Q: What is the target, and where does the binder sit on it?

A: It is a CENP-V/GFA domain-containing protein from Nitrospirota, possibly just one domain of it. The binder, a 93-residue minibinder, meets a mostly helical surface. All structures and outcomes here come from computer prediction, not from experiment.

Q: The target sequence is: MCMATEIRCTCGSKSASLHFRDNILSDQAVGKLYCPDCASGIRFDPSRMVVDNGWVIEYDMDIVHFMGHKIPGPRVTPDLLFDEGYCTWNGIYPGDHIDSVKEREQIVALMKTNPARYIQEMKSWVQQRMARLQCEGWRKAKNGDAPCG

The starting binder is: QYTYFEGFDYHFINKEDPARRKILKEAEKILGIDLEEYKDEIFLSIEKDKDGDLYFVLSIIFGDVILDIILAKLSPEEALEYAVEELKEEYFN

Backbone model:
């Protein structure tokens, strides 16, 4: 079972839900979270930080190295933590775990009454969602090289 | 959000099991659709809802989303019979 935790931006008014693959890391591995407004004022350090569509996660790399001895590979980097799911968004973007439930709510209601339509509409919604999120620039929505627009 | 399931662990039927093909044919009949397009993205499981009722569930992976479809409600006896067989294959092999 994979656990998710909500982390607040340094400004206190924005937050993200995070996912921790295999529960190797926890919220203790997150030093700071910066929403796009707050991220504009920081000095980006790729040795401790990842950026995704204006959001910045600053990892506590000492805690990552302490907790993450089971993370495979010769070097544990912020990009690896994010891209391989060890500490990344719960979903495709910070609020996705809530937004996606709301977006598909009417489609899910079809399951009991019209399963064929339910499958067709969910397939269409997922395809349109991934295309939209890729065009918005979310890092986890990179599934192809097609330019947006 | 937990209307059907409470995050209960899935029990998957082995893809090489002849029973899997038989169950998928029955699911196509119940749903009235051809599942051949999704055959490599389908998982079968037994799931429990918040009231304790057990269901045989077909799941389809669409990109980053898992679509769950209830095929049948199971009696405790039926669920135990399937769970014992699938637990041996899923968790002990």
């Amino acid at each position: 079972m994979c656990m998710a935790t909500e982390i607040r931006c340094t400004c206190g008014s924005k937050s993200a839900s995070l996912h921790f693959r295999d529960n190797i890391l926890s919220d203790q591995a997150v030093g700071k979270l910066y929403c796009p407004d707050c991220a504009s004022g920081i000095r980006f350090d790729p040795s401790r930080m990842v950026v995704d569509n204006g959001w910045v996660i600053e990892y506590d790399m000492d805690i990552v190295h302490f907790m993450g001895h089971k993370i495979p590979g010769p070097r544990v980097t912020p990009d690896l933590l994010f891209d391989e799911g060890y500490c990344t968004w719960n979903g495709i973007y910070p609020g996705d775990h809530i937004d996606s439930v709301k977006e598909r709510e009417q489609i899910v209601a079809l399951m009991k009454t019209n399963p064929a339509r339910y499958i067709q509409e969910m397939k269409s919604w997922v395809q349109q969602r991934m295309a939209r999120l890729q065009c918005e620039g979310w890092r986890k929505a990179k599934n192809g090289d097609a330019p947006c627009g | 959000q937990y209307t059907y399931f409470e995050g209960f662990d899935y029990h998957f039927i082995n893809k090489e099991d002849p029973a899997r093909r038989k169950i998928l044919k029955e699911a196509e009949k119940i749903l009235g659709i051809d599942l051949e397009e999704y055959k490599d993205e389908i998982f079968l499981s037994i799931e429990k809802d918040k009231d304790g009722d057990l269901y045989f569930v077909l799941s389809i992976i669409f990109g980053d989303v898992i679509l769950d479809i209830i095929l049948a409600k199971l009696s405790p006896e039926e669920a135990l019979e399937y769970a014992v067989e699938e637990l041996k294959e899923e968790y002990f092999n």

How do they fit together?

A: The binder's strands 3 and 4, first helix and nearby loops cover a hydrophobic stretch of the target that includes M111, P115, Y118, I119, M122, W125 and V126, with K123 and R129 offering positive charge. Below, residues numbered 92 and up are the target's, and lower ones the binder's. Each design is compared with the working design, the best so far.

Q: What do F62A and I70M do? In the starting binder, F62 lies against target I119, K123 and V126, and I70 against M111.

A: The design comes out behind in the prediction, with no reliable placement on the target. Alanine probably leaves too little side chain to cover that patch, though either mutation could be responsible.

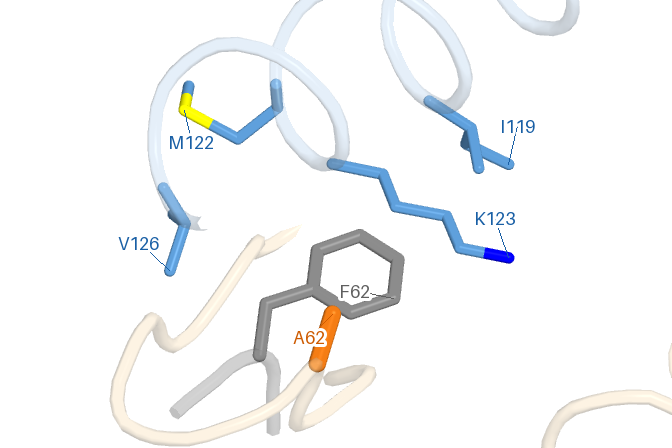
F62A near target I119, M122, K123 and V126, overlaid on the earlier pose, with the old side chain gray, the new one orange and target residues blue. Each close-up shows one of several predicted models, with close polar atoms joined by dashes; the text goes by what most predictions agree on, which may be fewer bonds.

Q: And L67W with D68M? L67 touches target Y118, I119 and M122, while D68's backbone hydrogen-bonds to Y118.

A: The modelled interaction gets weaker, and the binder's position is uncertain. Tryptophan may be too bulky between the strand and the target helix.

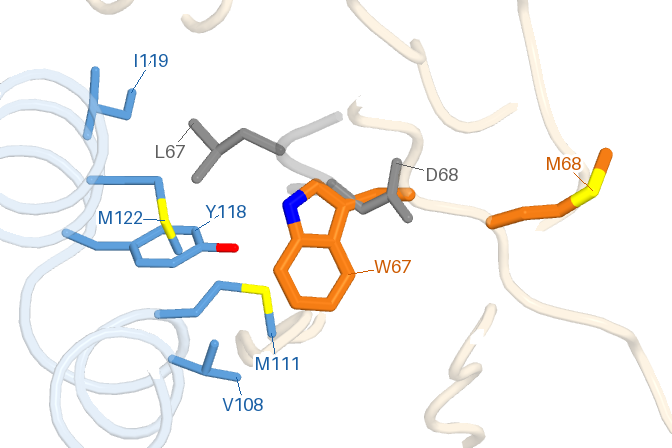
L67W and D68M overlaid on the earlier pose, near target M111, Y118, I119 and M122.

Q: Take Y4F, F62E, V65N and L67I. Y4 has no stable contact, V65 meets target W125 and V126, and F62 and L67 share I119.

A: Together they are predicted to be deleterious, with no dependable pose. Glutamate and asparagine put polar groups against a greasy surface, which plausibly costs water contacts without repaying them.

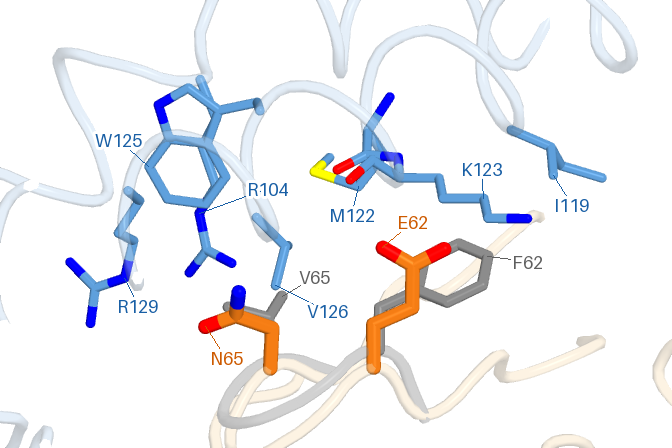
F62E and V65N overlaid on the earlier pose, near target I119, K123, W125 and V126.

Q: What about F62A with L67F, replacing two side chains that rest on target I119 and its neighbors?

A: This comes out behind in the prediction, without a settled arrangement. Moving the aromatic ring from 62 to 67 may uncover one spot while crowding the other.

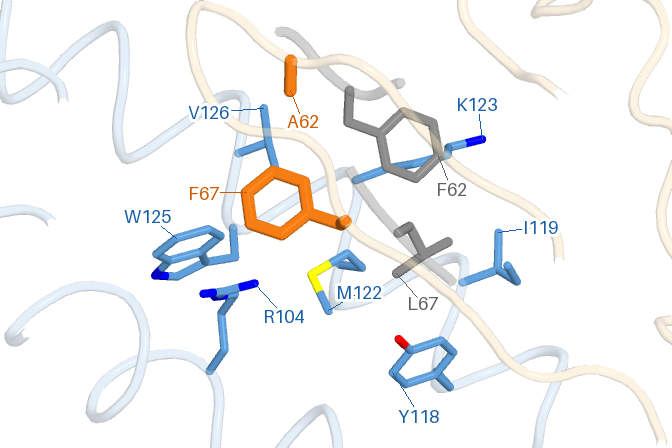
L67F and F62A with target Y118, I119, M122, K123 and V126.

Q: How do Y4M, L31A, F62Y and I70D fare? Y4 makes no lasting contact, L31 touches target P115, F62 covers I119, K123 and V126, and I70 meets M111.

A: The modelled interaction weakens, and no pose is trustworthy. A shortened side chain by P115, an added hydroxyl at 62 and a charge beside M111 could each disturb hydrophobic packing.

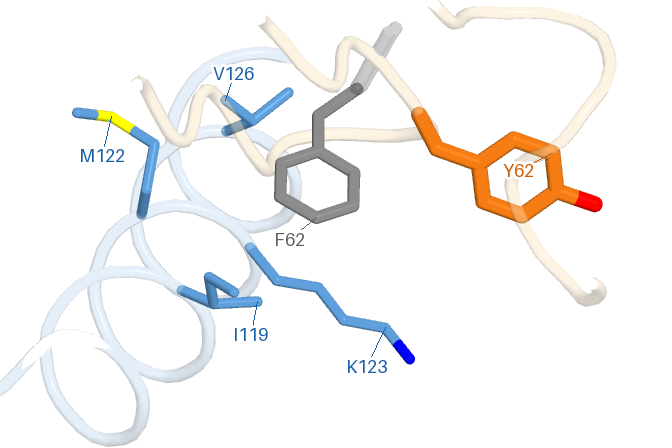
F62Y overlaid on the earlier pose, near target I119, M122, K123 and V126.

Q: Consider L31W, E37Q, Y38E and D64M. L31 meets target P115, E37 forms a salt bridge with K123, and Y38 grazes I119 and K123. D64 pairs with R129, touches I92 and M130, and lies near the like-charged D96.

A: The set is predicted to be deleterious, leaving the docking uncertain. Both acids that formed those salt bridges are gone, which may outweigh any relief of repulsion from D96.

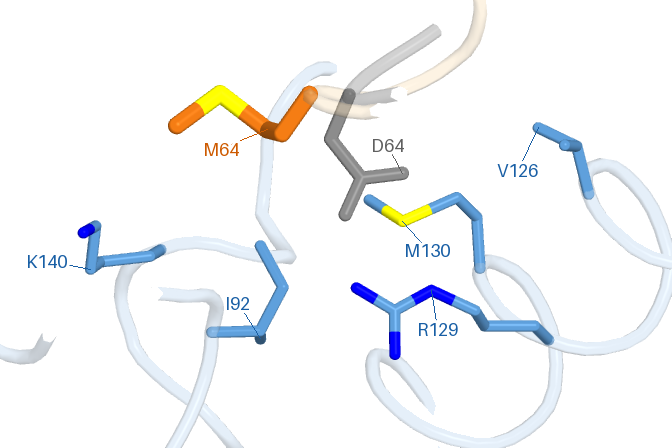
D64M with target I92, V126, R129, M130 and K140.

Q: And E37N with L67Y? E37 pairs with target K123, and L67 contacts Y118, I119 and M122.

A: The prediction puts it behind, with no convincing pose. Asparagine cannot form the salt bridge, and tyrosine is another large ring where space may be short.

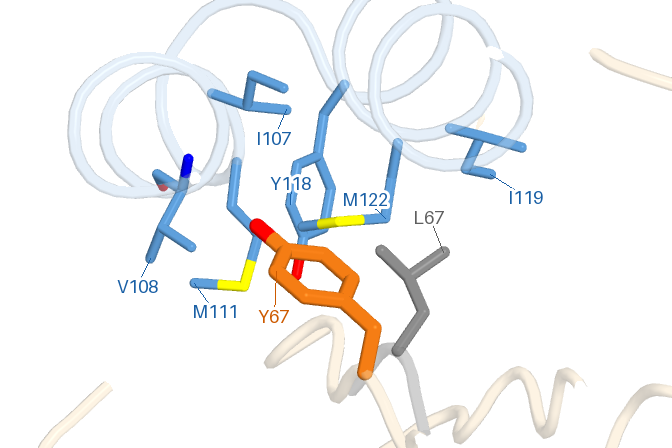
L67Y overlaid on the earlier pose, near target M111, Y118, I119 and M122.

Q: What of Y4N, L31F, E37M and I69T? Y4 has no regular partner, L31 touches target P115, E37 pairs with K123, and I69 lies on Y118 and I119.

A: The modelled interaction gets weaker, and the placement is unreliable. Threonine offers less hydrophobic surface and methionine no charge, but the causes cannot be separated.

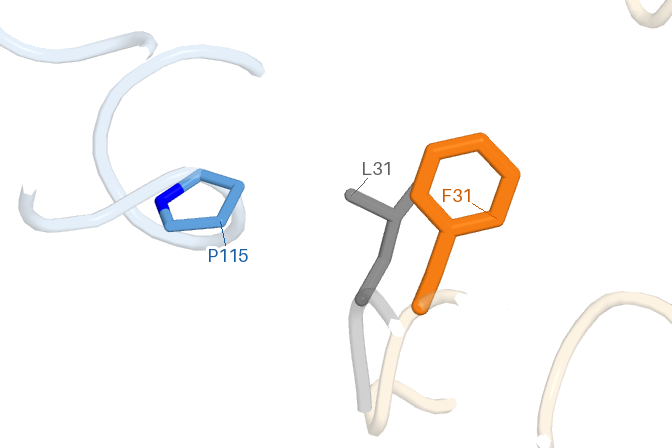
L31F beside target P115.

Q: How about L67A and I70P? L67 sits on target Y118, I119 and M122, and I70 on M111.

A: This comes out far ahead in the prediction and becomes the working design. A67 keeps Y118 and M122, P70 keeps M111, and binder I60 now reaches I119. A small residue at 67 may let the sheet settle closer, consistent with the setbacks from larger ones, while proline may stiffen the strand. Neither mutation can be credited alone.

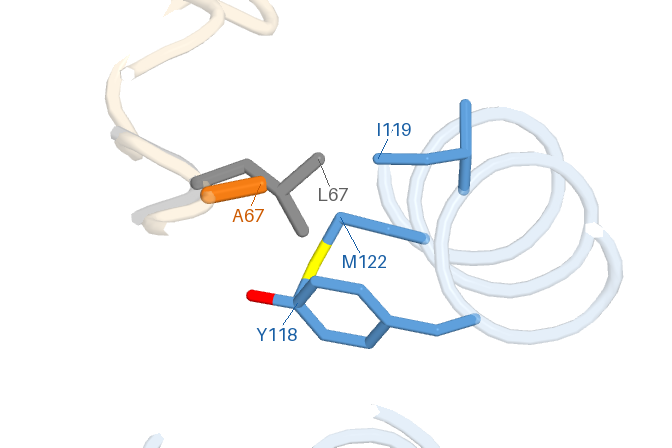
L67A with target Y118, I119 and M122.

Q: On that background, what do G7V and D68P do? G7 has no stable target contact, and D68 makes the backbone hydrogen bond to Y118.

A: They are predicted to be beneficial, and both are carried forward. V7 gains no steady contact, and P68 keeps the bond, presumably through its carbonyl, since proline lacks an amide hydrogen. The contacts don't explain the gain; a less flexible backbone is one possibility.

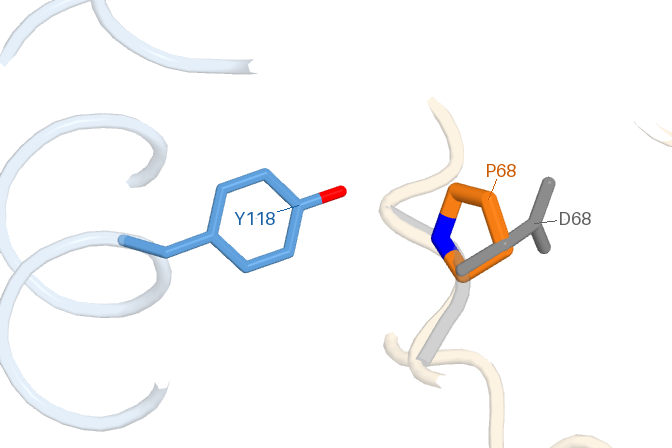
D68P beside target Y118.

Q: What happens with Y38R and P70I? Y38 now rests on target I119, and P70 on M111.

A: The modelled interaction gets much weaker, so neither is kept. R38 brings positive charge close to K123, and although I70 touches M111 and K112, the E37 salt bridge disappears, as do I33's contacts with A116 and I119. Repulsion may displace that loop, and losing the proline may also matter.

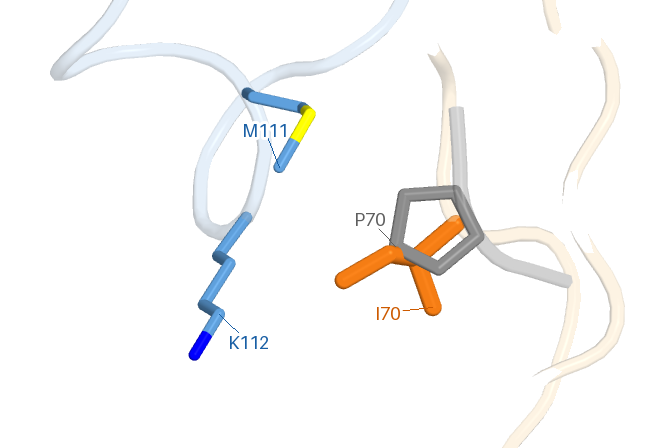
P70I with target M111 and K112.

Q: And F56L, I60F, F62I and S75T? F56 and S75 have no steady contacts, I60 touches target I119, and F62 now meets M122, K123 and V126.

A: The combination comes out ahead in the prediction and is the new working design. F60 and I62 keep their predecessors' partners, while L56 and T75 remain without any. Y38 gains packing and a hydrogen bond with K123, as E37 loses its salt bridge. V65 trades R104 and V126 for M122. Having the ring at 60 and a branched side chain at 62 may fit the helix better, though no mutation is isolated.

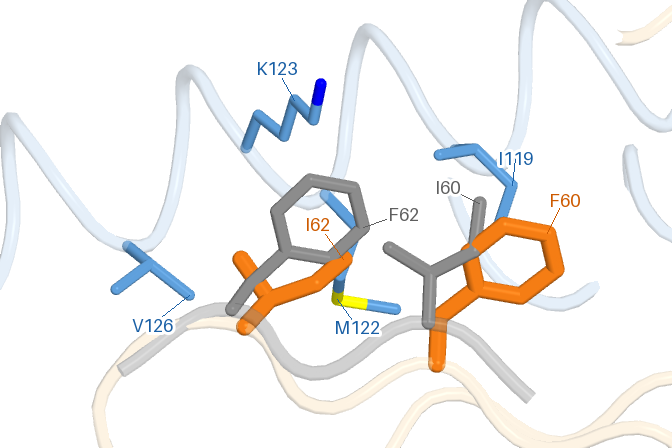
F62I and I60F with target I119, M122, K123 and V126.

Q: What about F60I and P68N? F60 lies on target I119, and P68's backbone bonds to Y118.

A: The pair is predicted to be deleterious and is dropped. Both contacts survive and E37 regains its salt bridge, but Y38 no longer leans on K123. Less coverage of I119 or a looser backbone could account for it.

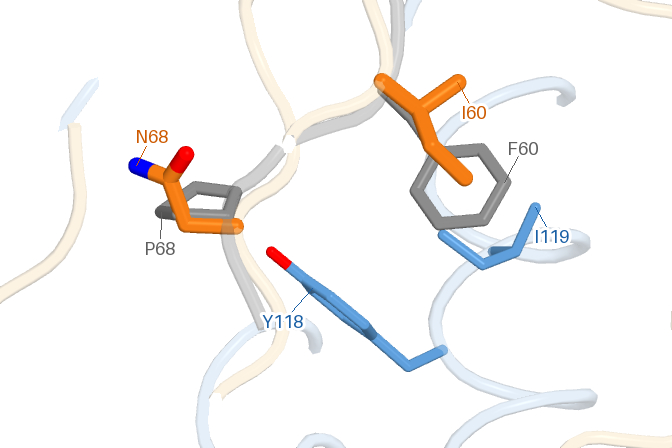
P68N and F60I with target Y118 and I119.

Q: How do I33V and A67M turn out? I33 touches target A116, and A67 touches Y118 and M122.

A: This falls far behind in the prediction, leaving the working design unchanged. Both new residues add contact with I119, yet Y38 loses its hydrogen bond to K123 and V65 shifts from M122 to V126. Methionine may wedge the surfaces apart, so extra contacts need not mean a better fit.

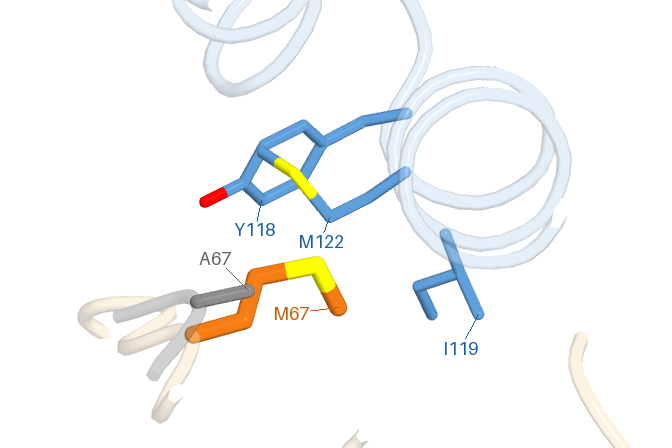
A67M with target Y118, I119 and M122.

Q: And L31M with F60M? L31 meets target P115, and F60 meets I119.

A: The modelled interaction weakens, and these are not kept. The methionines hold the same partners, while binder F5 gains M111 and P70 gains K112. The contacts offer no clear explanation, although flexible methionines may fit less snugly.

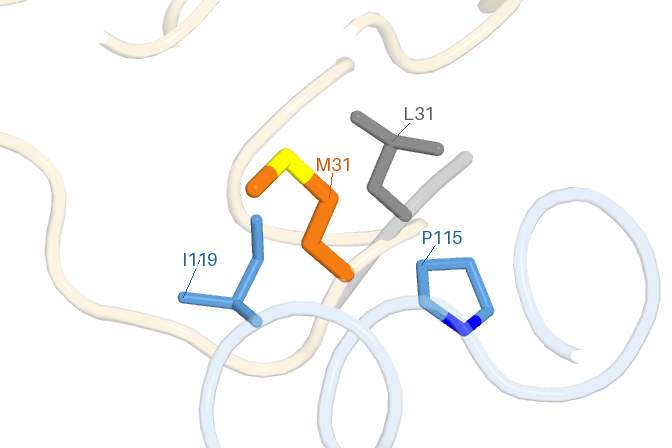
L31M with target P115 and I119.

Q: Which design is best overall?

A: The one carrying G7V, F56L, I60F, F62I, L67A, D68P, I70P and S75T. It is predicted to be far ahead of the start, with a confidently modelled interface.

Its sequence is: QYTYFEVFDYHFINKEDPARRKILKEAEKILGIDLEEYKDEIFLSIEKDKDGDLYLVLSFIIGDVIAPIPLAKLTPEEALEYAVEELKEEYFN

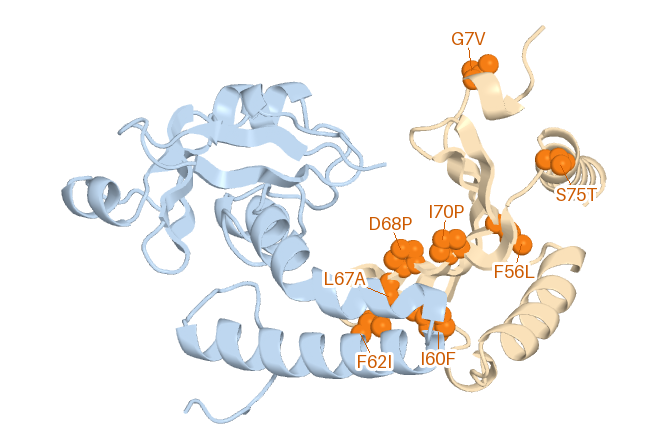
The final complex, with the target pale blue, the binder pale orange and side chains that differ from the start as orange spheres.

Q: So what does this target want from a binder?

A: The predictions favor close hydrophobic packing along the target helix: F60 on I119, I62 on M122, K123 and V126, V65 on M122 and W125, and I69 on M111, Y118 and I119. They favor a small alanine at 67 against Y118 and M122, flanked by prolines at 68, whose backbone bonds to Y118, and 70, which meets M111. At the rim, L31 and I33 cover P115 and A116, Y38 hydrogen-bonds to K123, and D64 pairs with R129. The E37 salt bridge appears dispensable.

They disfavor bulk at 67, alanine at 62, polar or charged groups on the hydrophobic patch, and positive charge near K123. Because the mutations always come in groups, each single-position preference remains an inference.